A binder for this site on a DUF4116 domain-containing protein from Clostridioides has to satisfy different kinds of chemistry at once. An exposed strand offers backbone hydrogen bonds, while the neighboring helix presents greasy side chains, and acidic residues border both. The problem is to cover the hydrophobic surface while giving nearby polar groups acceptable partners.

Target sequence: MNEWNRFKWNKKMPVEIGICREAVKNYGNALKLVKEQTGEICMNAVKNDGLVLKYVKWDELKGKFLKEQAEKICMEAVKQNGWALKYVKKQTEEICLEAVKQDGLAIKFVKEQTKGICSKAISQDKIKEVIATKKYGEWVFSVDYNKDITKEEFIYRIYNSDGGFDLEKGINTHRQIYLDFLDQFETNYIRRKIFHFFIPFLCQYI

Starting binder, a 76-residue minibinder: SSYRGRLIVEFASEADARQILDRHDVEAERDGNILTFRWEEPTEEAFIARMRRLIQVVLGEFGNAPGPLTFRFPIL

Structure prediction before any mutation:
Amino acid sequence: MNEWNRFKWNKKMPVEIGICREAVKNYGNALKLVKEQTGEICMNAVKNDGLVLKYVKWDELKGKFLKEQAEKICMEAVKQNGWALKYVKKQTEEICLEAVKQDGLAIKFVKEQTKGICSKAISQDKIKEVIATKKYGEWVFSVDYNKDITKEEFIYRIYNSDGGFDLEKGINTHRQIYLDFLDQFETNYIRRKIFHFFIPFLCQYI
Amino acid sequence: SSYRGRLIVEFASEADARQILDRHDVEAERDGNILTFRWEEPTEEAFIARMRRLIQVVLGEFGNAPGPLTFRFPIL
């Protein structure tokens, strides 16, 4: 072994690590530019910005980490930002509980929604609420930023966009509950049904 | 797993809210003109059935009444 090259290498390594450590402490997004990530650098980065968990190079780190160290990094990320749960591959109940504690809406990223996780999300008052209001003899509905929409518009959203509130899963986990809730309220259904019956030439409705 | 439900109903008056509790065998917390119903069921089907029953109790009394009526249904 060449003492000379080993000596130069050792002096260079501490300085580069120190620079990366300081950069990610102040700007978590700097993790994106770090070529050789360490557990300490990743931890400091996610403590600054939990969403930079998406830049952690797990394949390069798995031979260097204990499983428990990897879980700690994910936990710190979700403690900083509950939405970091989106980037956690192995979701433990503890990590999910922490994520929804930080932000109840993080429940939409939970792969397996247990009773405990759902209860925690509800206690944060961040879960979607459906409101049915009788105004001038008619029922109108509200959810999130969609205020006083018709039953028909609500049903359209349930089927066509974020009406299920979890389009990323490809399954509307609450669709049936919403549909049964809406079904309790009579609206212009009879008038709409008569309209389709008396105006069949306009289009083919099923 | 189990399904926990909450339904919050705001009536036109305190008297209307009291009428629900006086005429029906339902449990709710009353705060003035507001009733809060809570239930828990082991299945989704039973959860929905209880939700439907509670809503229909209120609509049976006040669904066609002229005053304001608001249902708030927090999901999960």

All structures and binding outcomes here are computational predictions, untested by experiment. Residues numbered up to 76 belong to the binder, and those above 100 to the target.

In the starting design, the binder's fourth strand pairs with the target's backbone at K128, V130 and A132. Its second helix lies against the target's I177, D180, F181 and Q184. Each mutant is made from the current lead, initially this design, and compared with it.

## Mutant 1: Q56R and P74A

The Q56R/P74A variant is predicted to bind more favorably than the starting design. On the helix, R56 keeps a hydrogen bond to the target's Q184 but loses the one glutamine made to its backbone. On the strand, A74 only grazes the target near K128 and E129, as proline did.

Elsewhere, the binder's Y3 and E44 reach I177 and its R6 forms a salt bridge with E129, while I75 loses its backbone bond to K128. Removing proline may let the strand settle differently, though the two mutations are not separated here. Both are carried forward.

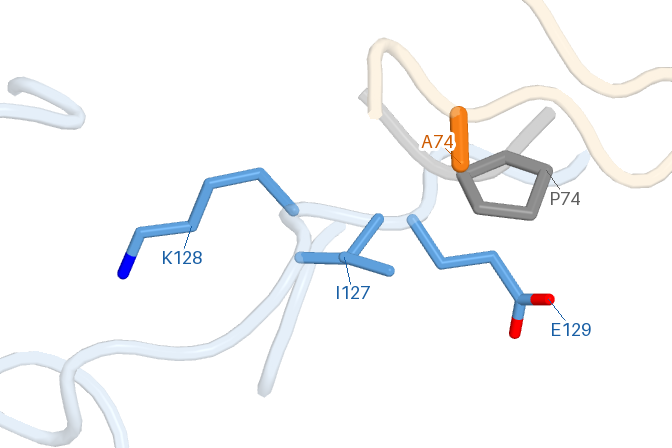
P74A beside the target's I127, K128 and E129, with the old side chain in gray, the new one in orange and target residues in blue. Dashes in these pictures mark polar contacts in a single prediction; the discussion ignores those that don't recur across predictions.

## Mutant 2: T70H

The T70H variant's predicted binding parallels that of the current lead. Threonine only brushes this part of the target strand, whereas histidine rests against I131 and hydrogen bonds to T133. However, the binder's F71, R72 and F73 each lose a packing contact, which may offset the gain. The lead keeps T70.

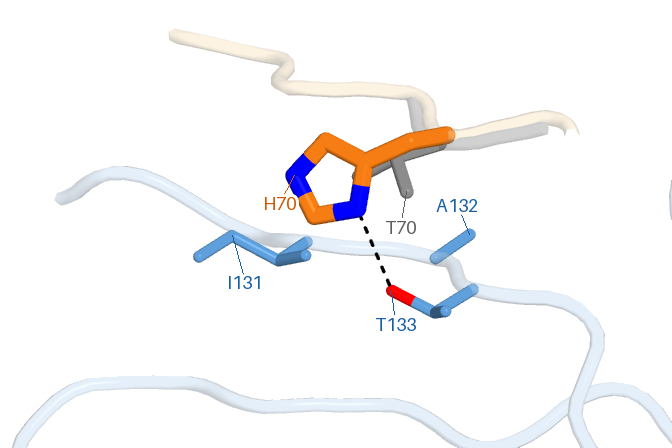
T70H with the target's I131, A132 and T133.

## Mutant 3: L59Q and F73L

The L59Q/F73L change is predicted to be neutral for binding. Q59 gives up leucine's contact with the target's W139, stays against F185 and adds a hydrogen bond to the backbone of Q184. L73 preserves the strand pairing with V130 and still touches F181, but no longer reaches I177 or Y178. The binder's M51 now meets I177, perhaps compensating. Neither mutation is kept.

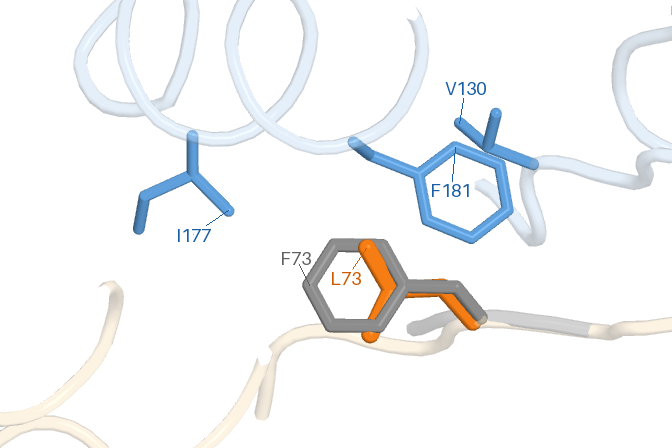
F73L with the target's V130, I177 and F181, the old binder superimposed on the new pose.

## Mutant 4: F71H and A74R

In the modelled complex, the F71H/A74R variant binds far less favorably than the current lead. F71 pairs its backbone with the target's A132 and sets its ring among W139, F181 and F185. H71 retains only the F181 contact. R74 finds no lasting partner, and the binder also loses the R6 salt bridge to E129 and the contacts from Y3 to I177 and I55 to F185.

A polar imidazole is plausibly a poor fit for this aromatic cluster, since burying its nitrogens without partners is costly. Arginine may contribute too, and both mutations are discarded.

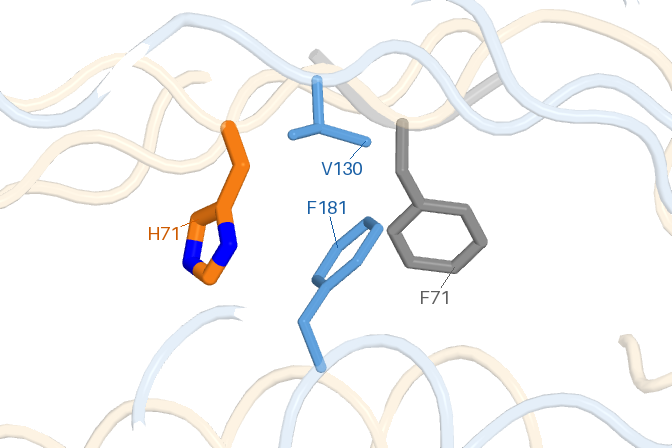
F71H with the target's V130 and F181, the old binder overlaid on the new pose.

## Mutant 5: L54I and R56Q

The L54I/R56Q variant's computed binding matches the current lead's. Neither leucine nor isoleucine at 54 consistently touches the target, and glutamine at 56 hydrogen bonds to Q184 as arginine does. Since restoring glutamine has no apparent cost, P74A looks the likelier source of the first mutant's gain, although L54I clouds the comparison. The lead is unchanged.

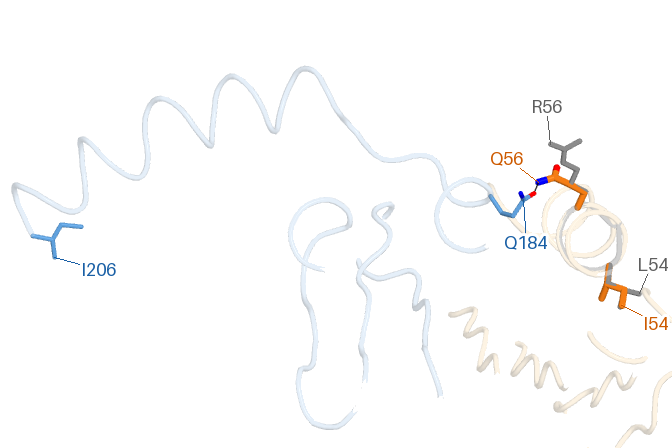
R56Q and L54I with the target's Q184 and I206.

## Mutant 6: Y3V and R52Q

The Y3V/R52Q change leaves predicted binding about the same. Valine at 3, on the binder's first strand, scarcely reaches the target's I177, against which tyrosine rested. Q52 stays beside Q184 but loses the salt bridge to D180. That ion pair seems dispensable, perhaps because water competes well for such charges. The lead retains Y3 and R52.

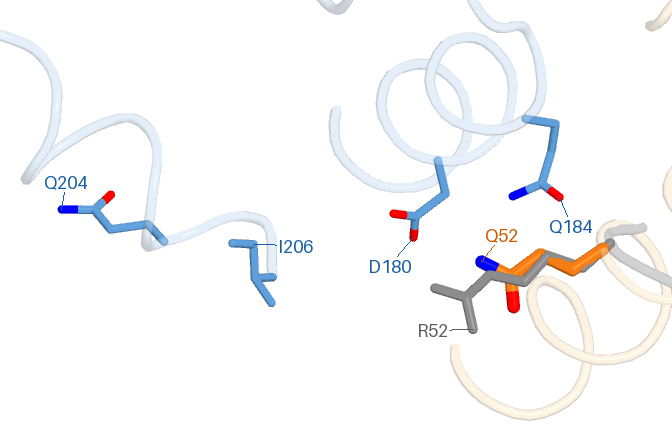
R52Q with the target's D180, Q184, Q204 and I206.

## Mutant 7: R56M and I75V

In simulations, the R56M/I75V variant is predicted to bind as favorably as the current lead. Methionine cannot replace arginine's hydrogen bond to the target's Q184 and makes no persistent contact. Near the end of the binder's strand, V75 keeps isoleucine's contacts with H174, I177 and Y178 and adds a backbone hydrogen bond to Y178. One bond may simply balance the other. The pair is not adopted.

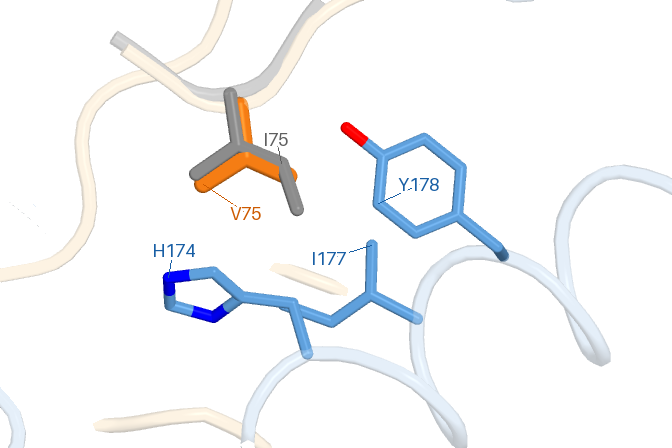
I75V with the target's H174, I177 and Y178, the old binder superimposed on the new pose.

## Mutant 8: F73L

The F73L variant's modelled binding is on a par with the current lead's. As in mutant 3, leucine holds the backbone pairing with the target's V130 and the contact with F181, but gives up side-chain packing against V130, I177 and Y178. The binder's M51 again picks up I177. Tested alone, the swap suggests that position 73 does not need an aromatic ring. F73 stays.

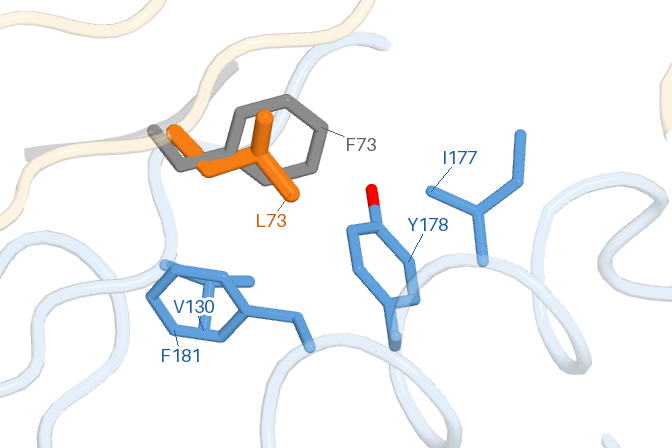
F73L with the target's V130, I177, Y178 and F181.

## Mutant 9: T70I

The T70I change is predicted to help binding. Isoleucine, like threonine, only skims the target's I131, A132 and T133. Meanwhile the binder's A65 and L69 lose backbone hydrogen bonds to K134, and I55 loses contact with F185, so the contacts do not explain the gain. One possibility is that isoleucine keeps the branched shape that suits a strand while presenting a less polar surface near I131. T70I joins the lead.

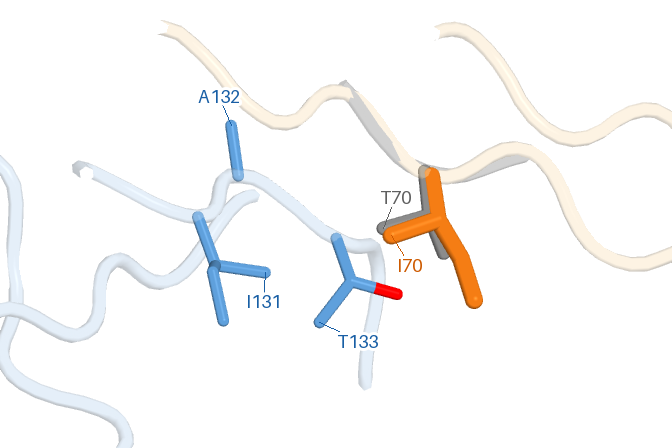
T70I with the target's I131, A132 and T133, the old binder overlaid on the new pose.

## Mutant 10: I55M and F71L

In the computed complex, the I55M/F71L variant binds about as well as the current lead. M55 keeps the helix against the target's F181 and Q184 and extends to F185. L71 reproduces phenylalanine's backbone pairing with A132 and its contacts with W139 and F185. Set beside the histidine mutant, this suggests that hydrophobicity matters more at 71 than a ring does. Neither mutation is retained.

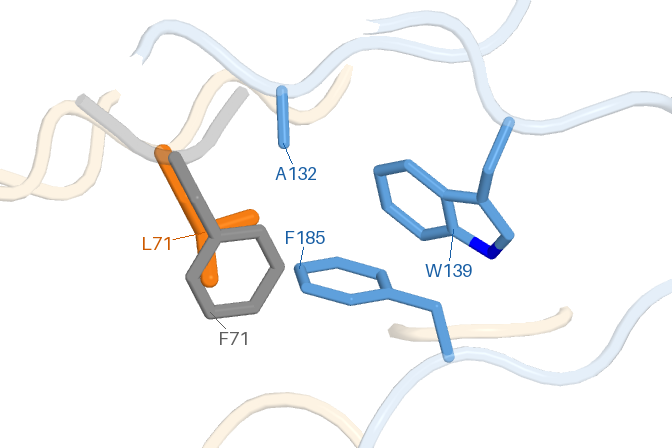
F71L with the target's A132, W139 and F185.

## Mutant 11: I48V and I55F

The I48V/I55F variant's predicted binding parallels the current lead's. Shortening the helix residue at 48 removes contacts with the target's Q176 and I177, leaving D180. The larger F55 adds F185 to its neighbors F181 and Q184, but the binder's L59 loses F185 and R56 loses its bond to Q184. The extra bulk seems mainly to redistribute contacts, and the lead stands.

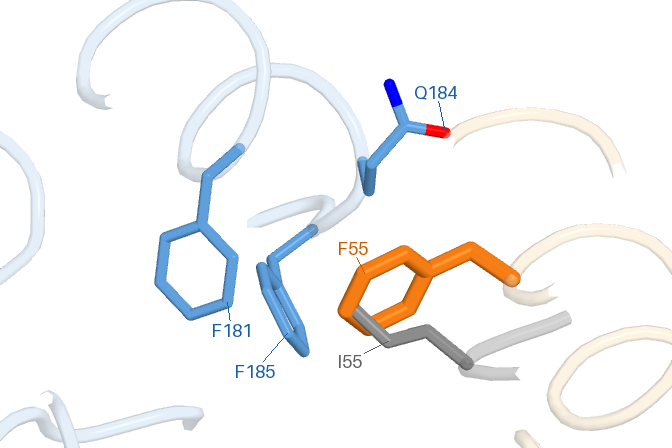
I55F with the target's F181, Q184 and F185.

## Mutant 12: R38Y and E40D

The R38Y/E40D change is neutral for computed binding. Both positions lie on the binder's third strand. R38 hardly touches the target's Q113 and C118, while tyrosine settles against C118. Neither acid at 40 has a stable target partner. The added contact appears too peripheral to matter, and the pair is set aside.

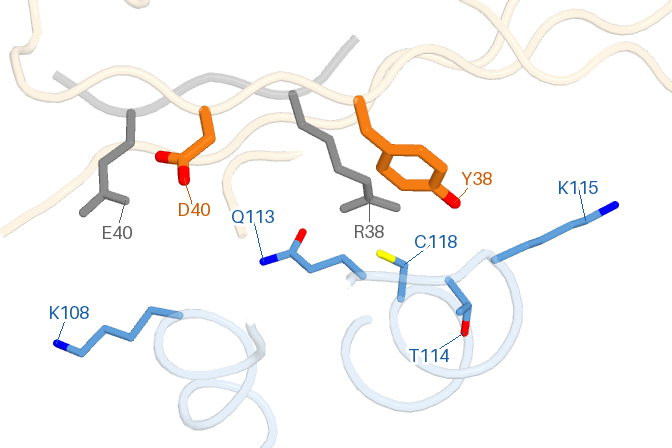
R38Y and E40D with the target's K108, Q113, T114, K115 and C118.

## Mutant 13: R4M and I48S

From simulations, the R4M/I48S variant is expected to bind comparably to the current lead. On the first strand, M4 lies against the target's K108 as arginine did. S48 trades isoleucine's contacts with Q176 and I177 for a hydrogen bond to D180, and the binder's R38 and I55 gain contacts with Q113 and F185. Position 48 evidently borders both greasy and acidic surface, which could explain its tolerance. The lead remains as it is.

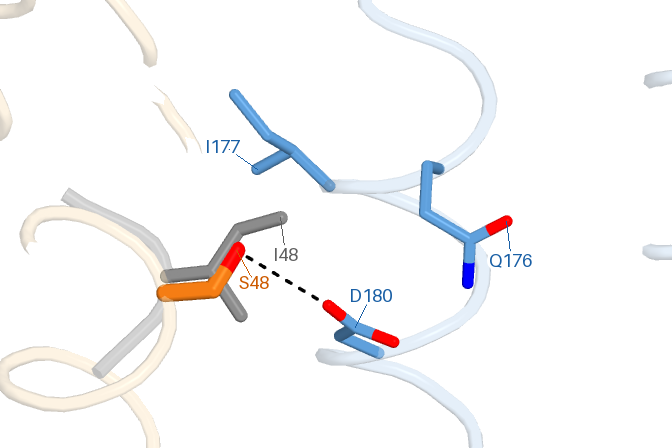
I48S with the target's Q176, I177 and D180.

## Mutant 14: R52E and A74E

The R52E/A74E variant's predicted binding underperforms the current lead's. E52 replaces the salt bridge to the target's D180 with a negative charge beside it, and E74 puts another against E129. The binder's R56 also loses its bond to Q184.

Because mutant 6 tolerates losing the salt bridge, repulsion is a likelier cause than the missing ion pair. The two glutamates cannot be judged separately, and position 74 may dislike long charged side chains in general. Both are dropped.

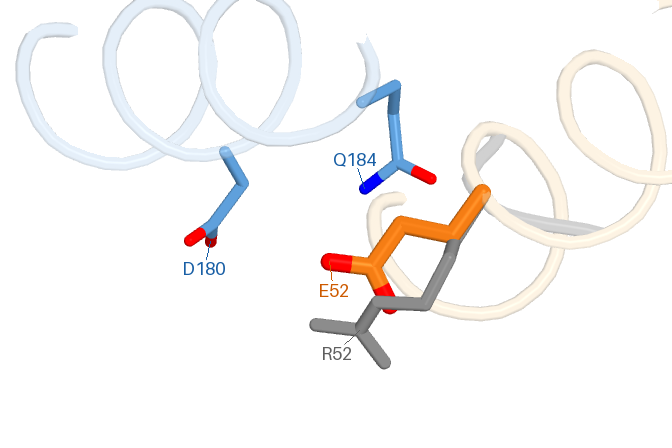
R52E with the target's D180 and Q184.

## Mutant 15: F71V

The F71V change is predicted to be neutral for binding. Valine keeps the backbone pairing with the target's A132 and the contact with F185, although it no longer reaches W139. Even a small nonpolar side chain thus appears sufficient, consistent with polarity being histidine's difficulty here. The lead keeps F71.

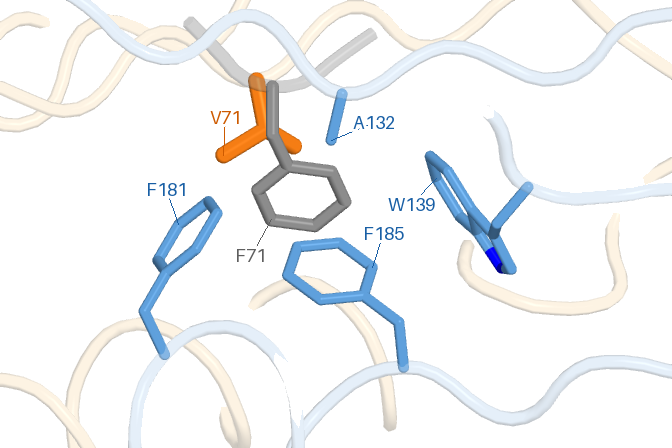
F71V with the target's A132, W139, F181 and F185.

## Mutant 16: R6E and I48R

In the modelled complex, the R6E/I48R variant binds as favorably as the current lead. On the first strand, E6 loses the salt bridge to the target's E129 and only brushes C118 and I122. R48 preserves isoleucine's contacts with Q176, I177 and D180, presumably through its long aliphatic stem, and adds a salt bridge to D180. With small gains elsewhere, the exchange may even out. Neither mutation is carried forward.

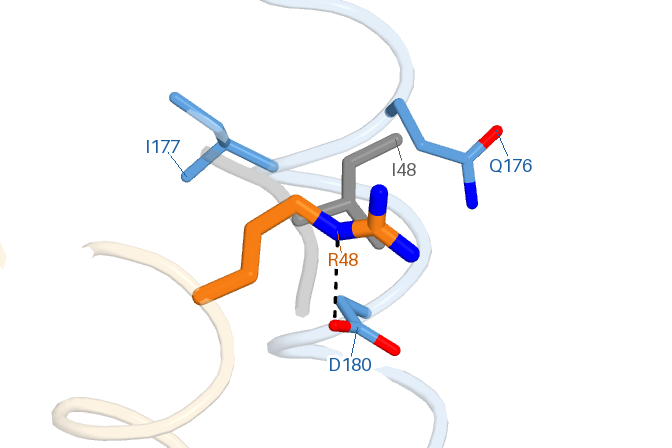
I48R with the target's Q176, I177 and D180.

## Mutant 17: R4Q and I75V

The R4Q/I75V variant's predicted binding outperforms the current lead's. Q4 stays against the target's K108 and adds a hydrogen bond to its backbone, while removing a positive charge beside that lysine. V75 again keeps H174, I177 and Y178 and gains the backbone hydrogen bond to Y178.

The methionine tried at 4 also removed the charge, without overall benefit, so the new hydrogen bonds are the more plausible explanation. Neither mutation is tested alone, and both are kept.

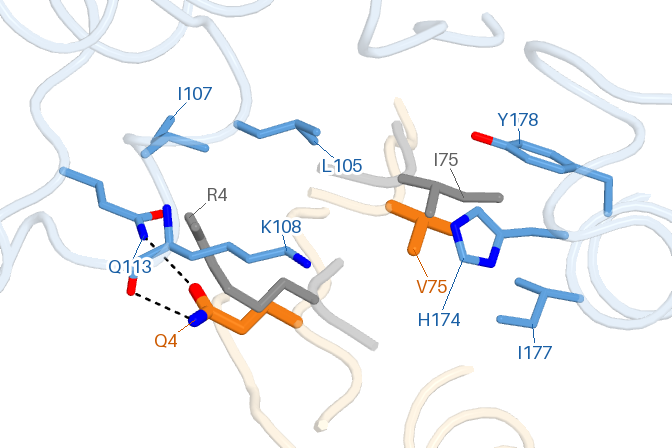
I75V and R4Q with the target's L105, I107, K108, Q113, H174, I177 and Y178.

## What this target wants

The best design overall is mutant 17, carrying R4Q, Q56R, T70I, P74A and I75V. It is predicted to bind far better than the starting design, with a confidently modelled interface.

Final sequence: SSYQGRLIVEFASEADARQILDRHDVEAERDGNILTFRWEEPTEEAFIARMRRLIRVVLGEFGNAPGPLIFRFAVL

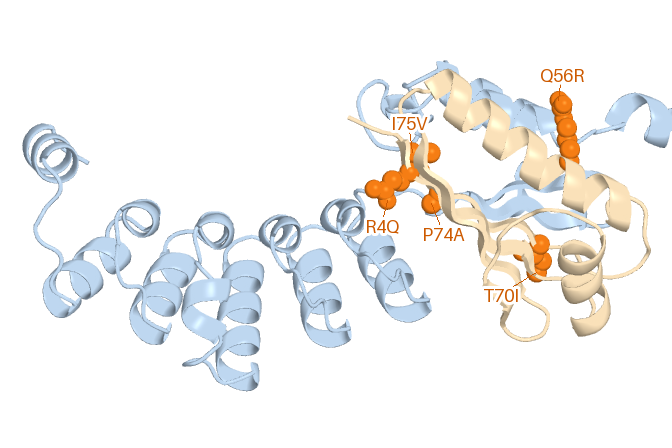
The final complex, with the target in pale blue, the binder in pale orange and side chains that differ from the start as orange spheres.

The predictions favor a binder strand that pairs through positions 71 and 73 with the target's A132 and V130. Both positions suit nonpolar side chains facing the patch formed by I177, Y178, F181, F185 and W139, though neither needs to be aromatic. The binder's helix covers the rest of this patch with F47, M51, I55 and L59.

Around that core, the models favor isoleucine at 70 and, as parts of paired changes, alanine at 74, valine at 75 and glutamine at 4. Positions 48 and 56 accept varied chemistry, and individual salt bridges appear optional.

The predictions argue against histidine at 71, long charged residues at 74 and an acid at 52 facing the target's D180, though each warning rests on a double mutant. Added contacts alone often bring no predicted gain, so the models favor keeping the strand paired and the core nonpolar, with no like charges pressed together at its edges.